The target was precorrin-2 dehydrogenase from Lachnospiraceae.

Target sequence: MAKYFPLFIDISKKTFLVVGAGNISARRVLKLKEFGCKIIVVAKTISATIMDLEDEKLILKERAYDITDIEDADYVIAATNDKELNEKIVWDCNKEGIPVNDASNYKNCDFYFPGIVTEDEMVIGVTSSGSNHKLARRVAGAIRYNIKEIVSKCKKEQESDTKQEEFD

Starting minibinder sequence: MSNREKARRYRNFFLLLGEDGGSSMDEFARKAEEKVLKKGKVDVEEVLEAFAEEYKDDPEKYEILKKRFLEFVEEEKKR

Co-folded model of the target and the binder:
């Protein structure tokens, strides 16, 4: 009966360790950069595409993961193509009490990386709690398609309500 | 604005589109980066035709990708 409660956390002063440099890592890094956290990427091989993302808040370490890497992290994402390595990272994090997401196994996650939709100041997270990733992705996409119009409509209604209250 | 900076923005945009379009967006990202480096822009109709072909069996996904891409292009014109 595990339940994943939707919390919104200010990560602008947090550090994420991402182990792995595949396409999942690249997309998560790009999304995390929108929220202003520090990101450390560790992988044996880092593509030129990810290297081009490096800045003062994104640090790249082209080498094998080592347990000391988690000591600098508030959150860890295990996203390698090596299942045994991902399980080792999870075990290391659990031992040290560091929240970890295993991109290859939803049962090893202290938190999920949701389908994220942003529009103006609004943030929406979509998850199926790992049980149906394809459906969650489609739901997030459908929301993303409509969100600009939804927010615009609601802002116009808010403005109308505010003006009426001022004069009533 | 240099073609290199513009190409990086286009590449990153297509990489993010992977959240809707999946791994096929990685090749779109590579092609867009190359095109912008060489010519300073992408061919919008060519991209939309490629979307239509890639997602011909998933019109809902095609519409999501099209809308996001056209919005991105409009924002790039304002720079």
């Amino acid at each position: 009966m595990a339940k994943y409660f939707p919390l919104f956390i200010d990560i602008s002063k947090k550090t994420f360790l991402v182990v792995g440099a595949g396409n999942i890592s690249a997309r998560r890094v790009l999304k995390l950069k929108e929220f202003g956290c520090k990101i450390i990427v560790v992988a044996k091989t880092i593509s030129a595409t990810i290297m081009d993302l490096e800045d003062e808040k994104l640090i790249l370490k082209e080498r094998a993961y080592d347990i000391t890497d988690i000591e600098d992290a508030d959150y860890v994402i295990a996203a390698t193509n090596d299942k045994e390595l991902n399980e080792k990272i999870v075990w290391d994090c659990n031992k040290e009490g560091i929240p970890v997401n295993d991109a290859s196994n939803y049962k090893n996650c202290d938190f999920y990386f949701p389908g994220i939709v942003t529009e103006d100041e609004m943030v929406i997270g979509v998850t199926s709690s790992g049980s149906n990733h394809k459906l969650a992705r489609r739901v997030a996409g459908a929301i993303r398609y409509n969100i600009k119009e939804i927010v615009s409509k609601c802002k116009k209604e808010q403005e109308s309500d505010t003006k009426q209250e001022e004069f009533d | 604005m240099s073609n290199r900076e513009k190409a990086r923005r286009y590449r990153n945009f297509f990489l993010l589109l992977g959240e809707d379009g999946g791994s096929s967006m990685d090749e779109f990202a590579r092609k867009a980066e190359e095109k912008v480096l060489k010519k300073g822009k992408v061919d919008v109709e060519e991209v939309l035709e490629a979307f239509a072909e890639e997602y011909k069996d998933d019109p809902e996904k095609y519409e999501i990708l099209k809308k996001r891409f056209l919005e991105f292009v409009e924002e790039e014109k304002k720079r």

All structures and effects on binding described here were computed, and none was measured in an experiment.

## Candidate 1

Leu16Tyr + Lys67Asn was predicted to bind far more weakly than its parent, the starting design. Binder Leu16 had rested against target Leu30, while Lys67 lay along target Tyr145 and hydrogen-bonded to its backbone. Tyrosine may have crowded the first site, or asparagine fallen short of the second, but no reliable pose emerged to test either idea.

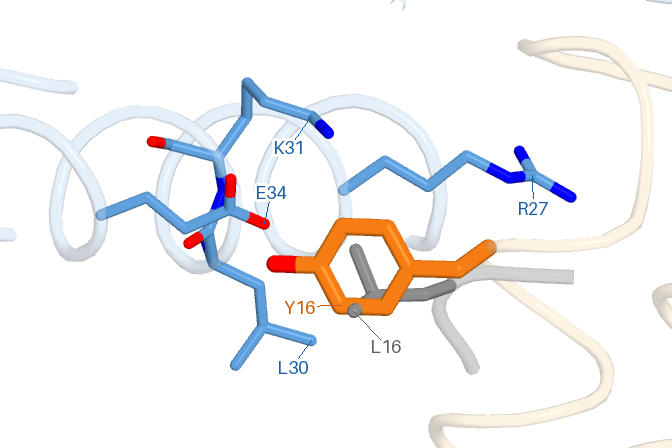
Leu16Tyr, with the old side chain in gray, the new one in orange, and target Arg27, Leu30, Lys31 and Glu34 in blue. Throughout, dashed lines are the polar contacts of just the one model drawn; the discussion ignores those that don't recur across predictions.

## Candidate 2

The calculation strongly disfavored Arg11His + Leu16Tyr and could not place the binder with confidence. Histidine, shorter and mostly neutral, was unlikely to preserve the salt bridge from binder Arg11 to target Asp52. Leu16Tyr had now featured in two large losses, though never alone.

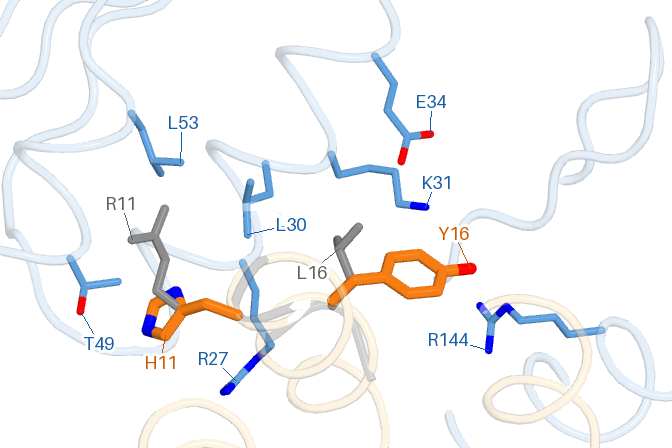
Leu16Tyr + Arg11His overlaid on the parent's pose, near target Leu30, Lys31, Thr49 and Leu53.

## Candidate 3

Tyr55Phe + Arg68Ala left predicted binding about the same, so the parent was kept. Binder position 55 made no lasting contact with either side chain. Trimming Arg68 removed a positive charge beside target Arg144 but also the packing against it, and these effects may have cancelled. Elsewhere, binder Glu71 gained contact with target Lys148, while Glu19 lost its salt bridge to target Lys31 and its packing against Arg144.

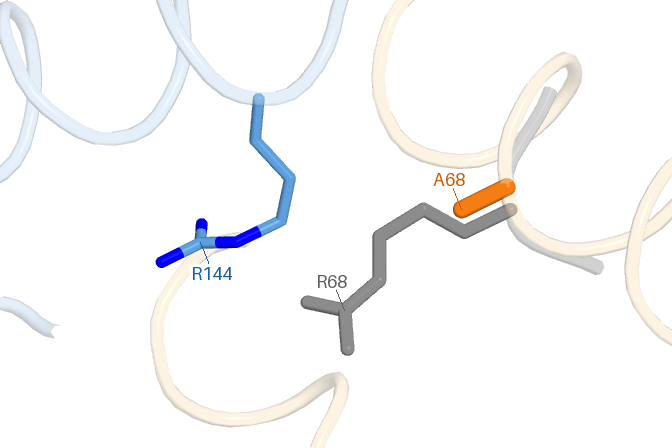
Arg68Ala beside target Arg144.

## Candidate 4

Asn12Leu + Asp20Tyr + Glu60Gln + Glu63Arg was expected to be a much weaker binder. In the parent, Asn12 touched target Leu30 and Asp20 paired with target Arg144, while the two glutamates only grazed target Arg138 and Tyr145. Removing three acids opposite a basic surface may have hurt, but without a dependable pose the cause stayed open.

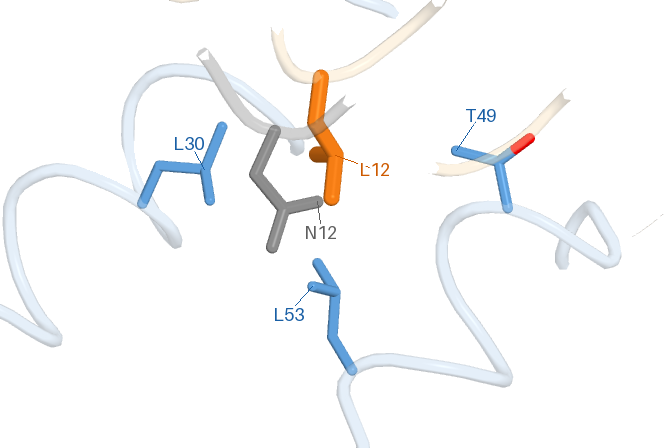
Asn12Leu with target Leu30, Thr49 and Leu53.

## Candidate 5

Together, Leu15Phe + Glu19Arg + Ile64Val + Lys67Val were predicted to destabilize the complex severely, leaving its geometry uncertain. Binder Glu19 had formed salt bridges to target Lys31 and Arg144, so arginine plausibly met repulsion. The two valines also offered less reach toward target Tyr145, where Ile64 and Lys67 had both rested.

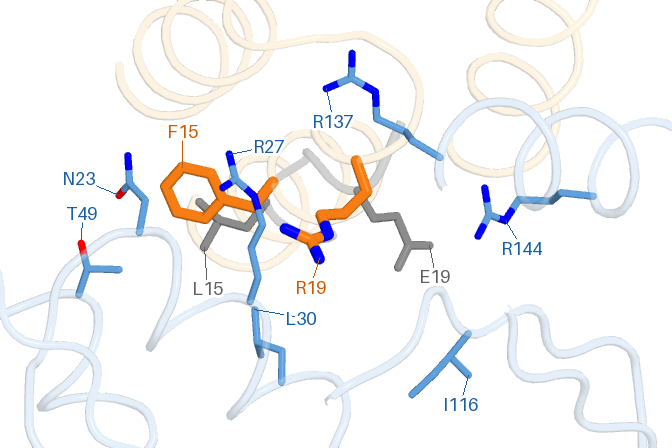
Glu19Arg + Leu15Phe among target Arg27, Leu30, Arg137 and Arg144.

## Candidate 6

With Ile64Phe + Glu71Phe, the design was predicted to bind much more weakly. Binder Ile64 had fitted against target Gly141 and Tyr145, whereas Glu71 only brushed target Lys148. A helical glycine leaves a shallow hollow that may suit isoleucine better than a rigid ring, although no trustworthy pose was available to show it.

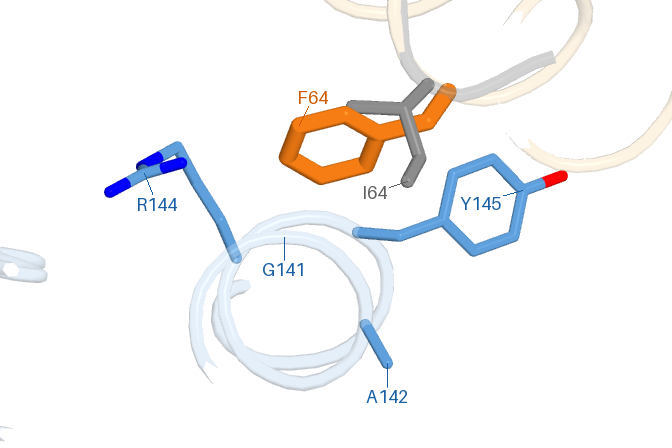
Ile64Phe superimposed on the parent's pose, with target Gly141, Ala142, Arg144 and Tyr145.

## Candidate 7

Ala52Lys + Glu60Met was favored by the calculation and became the parent. Binder Glu60 had hardly reached target Arg138, but Met60 settled against target Tyr145, a natural partner for a flexible, nonpolar side chain. Binder position 52 had no persistent contact before or after. That made methionine the likelier contributor, though the two mutations were not separated.

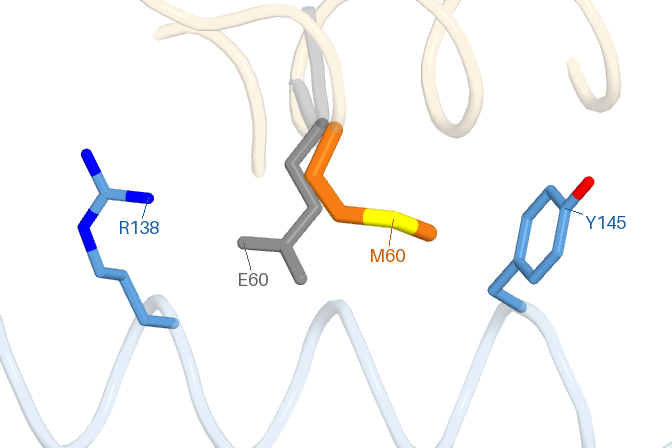
Glu60Met with target Arg138 and Tyr145.

## Candidate 8

Arg11Lys + Ser23Ala + Phe51Leu + Met60Glu was expected to be a far weaker binder than the new parent, and it found no well-defined placement. Reverting Met60 presumably gave up the packing on target Tyr145. Lysine kept the charge of binder Arg11 but may have lacked the reach to engage both target Thr49 and Asp52. The other two positions had made little or no contact.

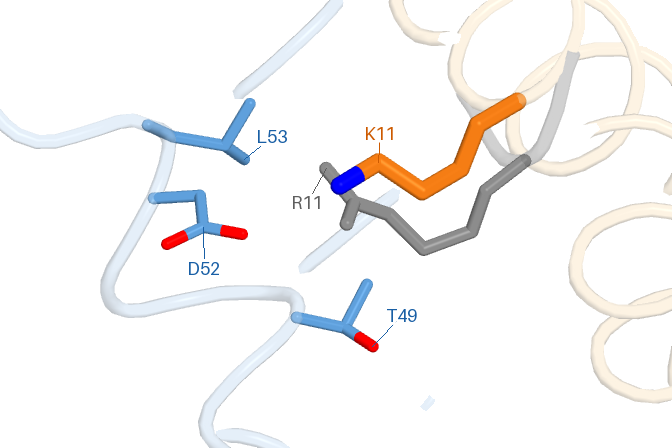
Arg11Lys near target Thr49, Asp52 and Leu53.

## Candidate 9

Arg11Tyr + Leu15Asp + Asp58Tyr + Ile64Ser was heavily disfavored by the calculation. It removed the binder's side of the salt bridges to target Asp52 and Arg138, and put small polar groups where Leu15 had covered target Leu30 and Ile64 had covered target Gly141 and Tyr145. Any of these could explain why no convincing complex was modelled.

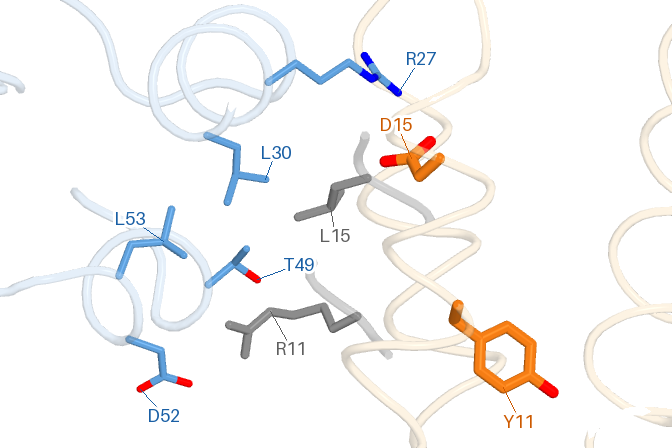
Leu15Asp + Arg11Tyr laid over the parent's pose, with target Arg27, Leu30, Thr49 and Asp52.

## Candidate 10

Asn12Phe + Leu15Glu + Glu19Asp + Ile64His was predicted to destabilize the complex greatly, and its contacts could not be assigned. Binder Asn12 and Leu15 had shared target Leu30, an unpromising neighbor for a carboxylate. Shortening Glu19 may also have strained its salt bridges, while histidine brought polarity to the nonpolar site beside target Gly141.

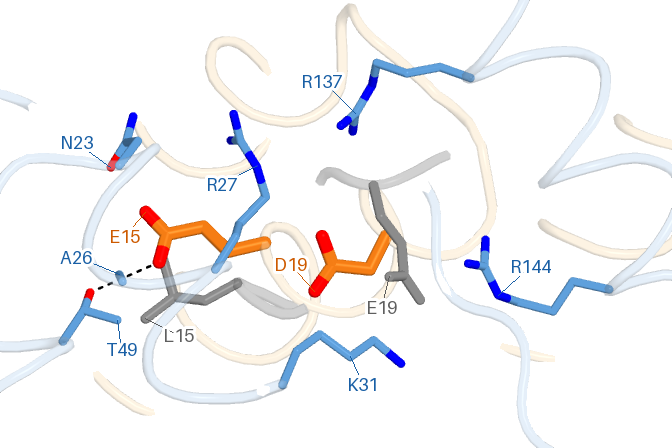
Glu19Asp + Leu15Glu with target Ala26, Arg27, Lys31 and Arg144.

## Candidate 11

The combination Asp20Ile + Asp26Asn + Glu33Lys + Arg68Ser was predicted to bind more weakly. Binder Lys33 turned a like-charge approach to target Asp52 into a salt bridge, and Ile20 lay against target Arg144. However, the bridges from binder positions 19, 20 and 26 to target Lys31, Arg144 and Arg27, respectively, disappeared, and Met60 left target Tyr145. Those losses apparently outweighed the gains.

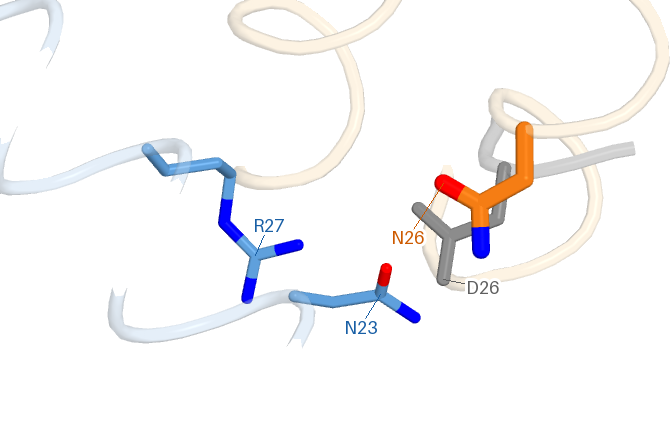
Asp26Asn beside target Asn23 and Arg27.

## Candidate 12

Leu15Ile + Asp20Tyr + Ser23Asp + Arg68Ala was predicted to stabilize the complex, and all four mutations were carried forward. Binder Tyr20 exchanged a salt bridge for packing across target Ala140, Gly141 and Arg144, a surface well suited to a flat ring. Ile15 gave up a backbone hydrogen bond to target Arg27 but covered target Ala26, Arg27 and Leu30, and Asp23 paired with that same arginine.

With Arg68 gone, binder Glu71 formed a salt bridge to target Arg144, while Glu19 lost both of its own. Asp20Tyr had also appeared in the strongly disfavored candidate 4, so it did not guarantee a gain.

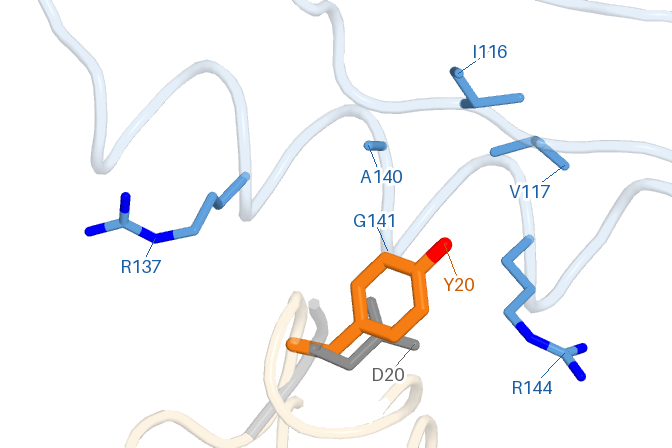
Asp20Tyr among target Ile116, Val117, Ala140, Gly141 and Arg144.

## Candidate 13

Against this parent, Ile15His + Glu19Arg was expected to be a much weaker binder, with no credible pose. Histidine probably disturbed the aliphatic fit of Ile15 on target Ala26, Arg27 and Leu30. Binder Glu19 now made only glancing contacts, but these included target Arg27 and Arg137, so a positive charge again seemed unwelcome.

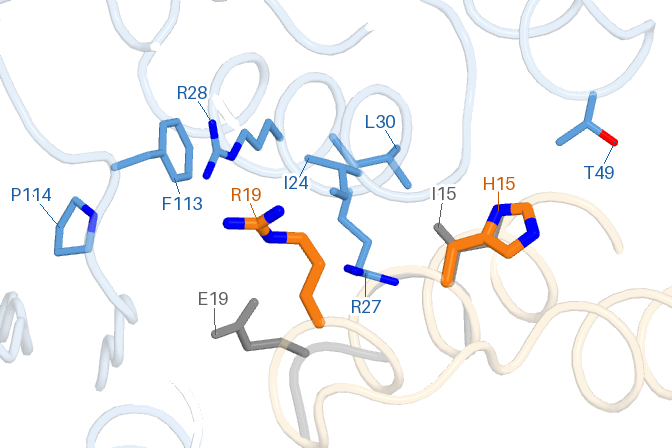
Glu19Arg + Ile15His overlaid on the parent's pose, near target Arg27, Arg28, Leu30 and Pro114.

## Candidate 14

The calculation sharply disfavored Arg11Val + Asn12Ala + Tyr20Met + Asp23Gly. The binder lost the side chains that paired with target Asp52 and Arg27, along with the ring lying over target Gly141, and glycine may have loosened its second helix. The resulting model was too uncertain to distinguish these effects.

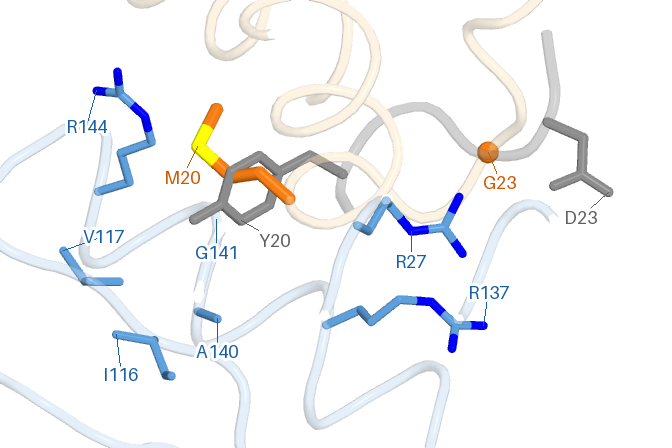
Tyr20Met + Asp23Gly placed on the parent's pose, with target Arg27, Ala140, Gly141 and Arg144.

## Candidate 15

Arg8Asp + Arg11Ile + Tyr20Gln + Ile64Met was predicted to bind far more weakly and could not be positioned reliably. Replacing both binder arginines near target Asp52, one with an acid, plausibly turned attraction into repulsion. Both side chains that had covered target Gly141 also gave way to more flexible ones.

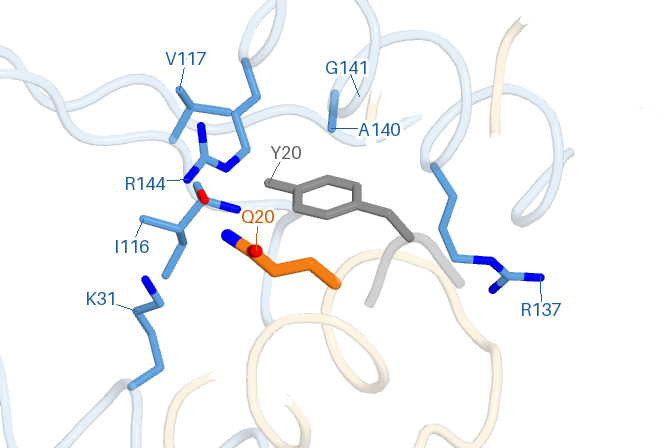
Tyr20Gln superimposed on the parent's pose, with target Arg137, Ala140, Gly141 and Arg144.

## Candidate 16

Asp26Arg + Ala68Tyr was disfavored by the calculation, a result the contacts did not readily explain. Binder Arg26 kept the hydrogen bond to target Asn23 and added packing, Tyr68 leaned on target Arg144, and Arg8 gained a salt bridge to target Asp52. A positive charge near target Arg27 was one possible cost.

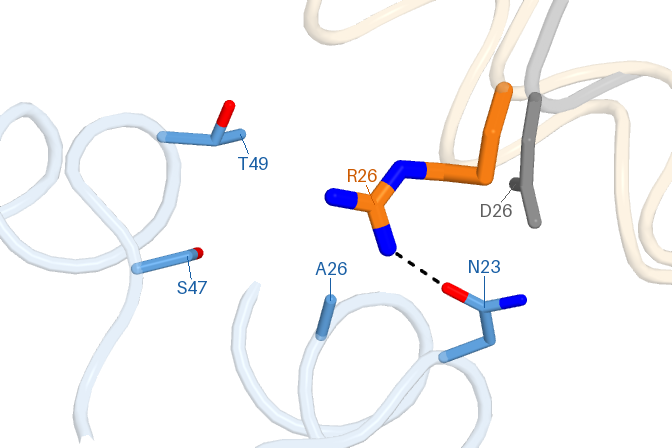
Asp26Arg with target Asn23, Ala26, Ser47 and Thr49.

## Candidate 17

Asp26Asn + Glu34Lys + Lys35Thr + Lys61Met was predicted to bind more tightly and replaced the parent. Binder Lys61 had made no sustained contact, whereas Met61 lay against target Arg138, probably because a neutral chain could approach without repulsion. Asn26 traded a hydrogen bond to target Asn23 for packing, and binder positions 34 and 35 stayed clear of the interface. Binder Glu19 and Arg8 also gained salt bridges to target Arg27 and Asp52, respectively, so no single mutation could take the credit.

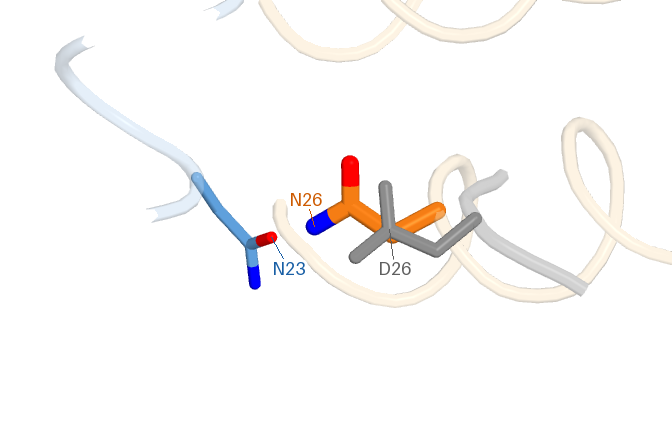
Asp26Asn next to target Asn23.

## Candidate 18

Gly18Trp + Lys67Tyr was predicted to destabilize the complex and was not retained. Binder Trp18 reached target Arg27 and Arg137, which glycine had scarcely touched, but Glu19 lost its salt bridge to Arg27. Tyr67 still lay against target Tyr145, without lysine's hydrogen bond to the backbone. These losses may have outweighed new polar contacts to target Ile116 and Lys148.

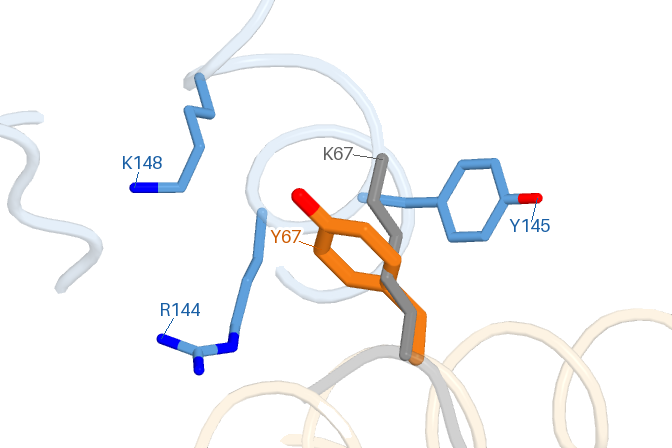
Lys67Tyr with target Arg144, Tyr145 and Lys148.

## What the predictions favor

Candidate 17 was the best design overall and was expected to be a much stronger binder than the start. It combined the mutations of candidates 7, 12 and 17.

Final sequence: MSNREKARRYRNFFILLGEYGGDSMNEFARKAEKTVLKKGKVDVEEVLEAFKEEYKDDPMMYEILKKAFLEFVEEEKKR

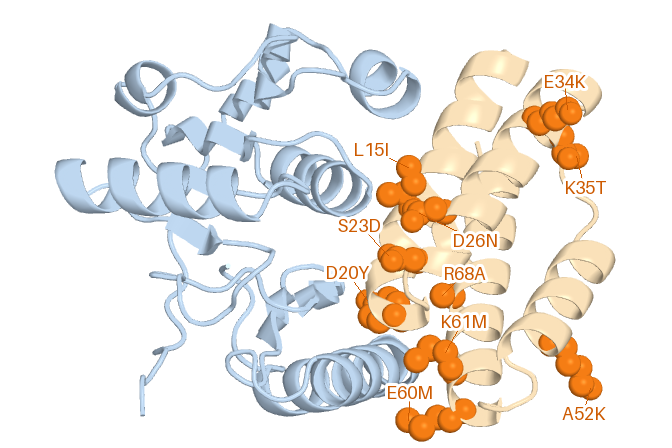
The final complex, with the target in pale blue, the binder in pale orange and the side chains that differ from the start as orange spheres.

The modelled interface rested mainly on the binder's first and fourth helices. On the first, the predictions favored aliphatic Ile15 and Leu16, together with Asn12, around target Leu30, and an aromatic Tyr20 across target Ala140, Gly141 and Arg144. On the fourth, they favored Ile64 against target Gly141 and Tyr145, a long Lys67 reaching that tyrosine's backbone, neutral Met61 on target Arg138, and a small Ala68 beside target Arg144.

Complementary charges surrounded this packing: binder Arg8 and Arg11 met target Asp52, while binder Glu19, Asp58 and Glu71 met target Arg27, Arg138 and Arg144, respectively. Binder Met60 and Asp23 arrived in favored candidates, but their initial contacts were not evident in the final model.

The predictions argued against replacing binder Arg11 or Ile64, putting polar groups at position 15, tyrosine at 16 or arginine at 19, and giving up the hydrogen bond made by Lys67. These warnings are inferences, since every candidate carried several mutations. Overall, the calculation favored close nonpolar packing with matched charges around it, and extra bulk or added contacts alone were not enough.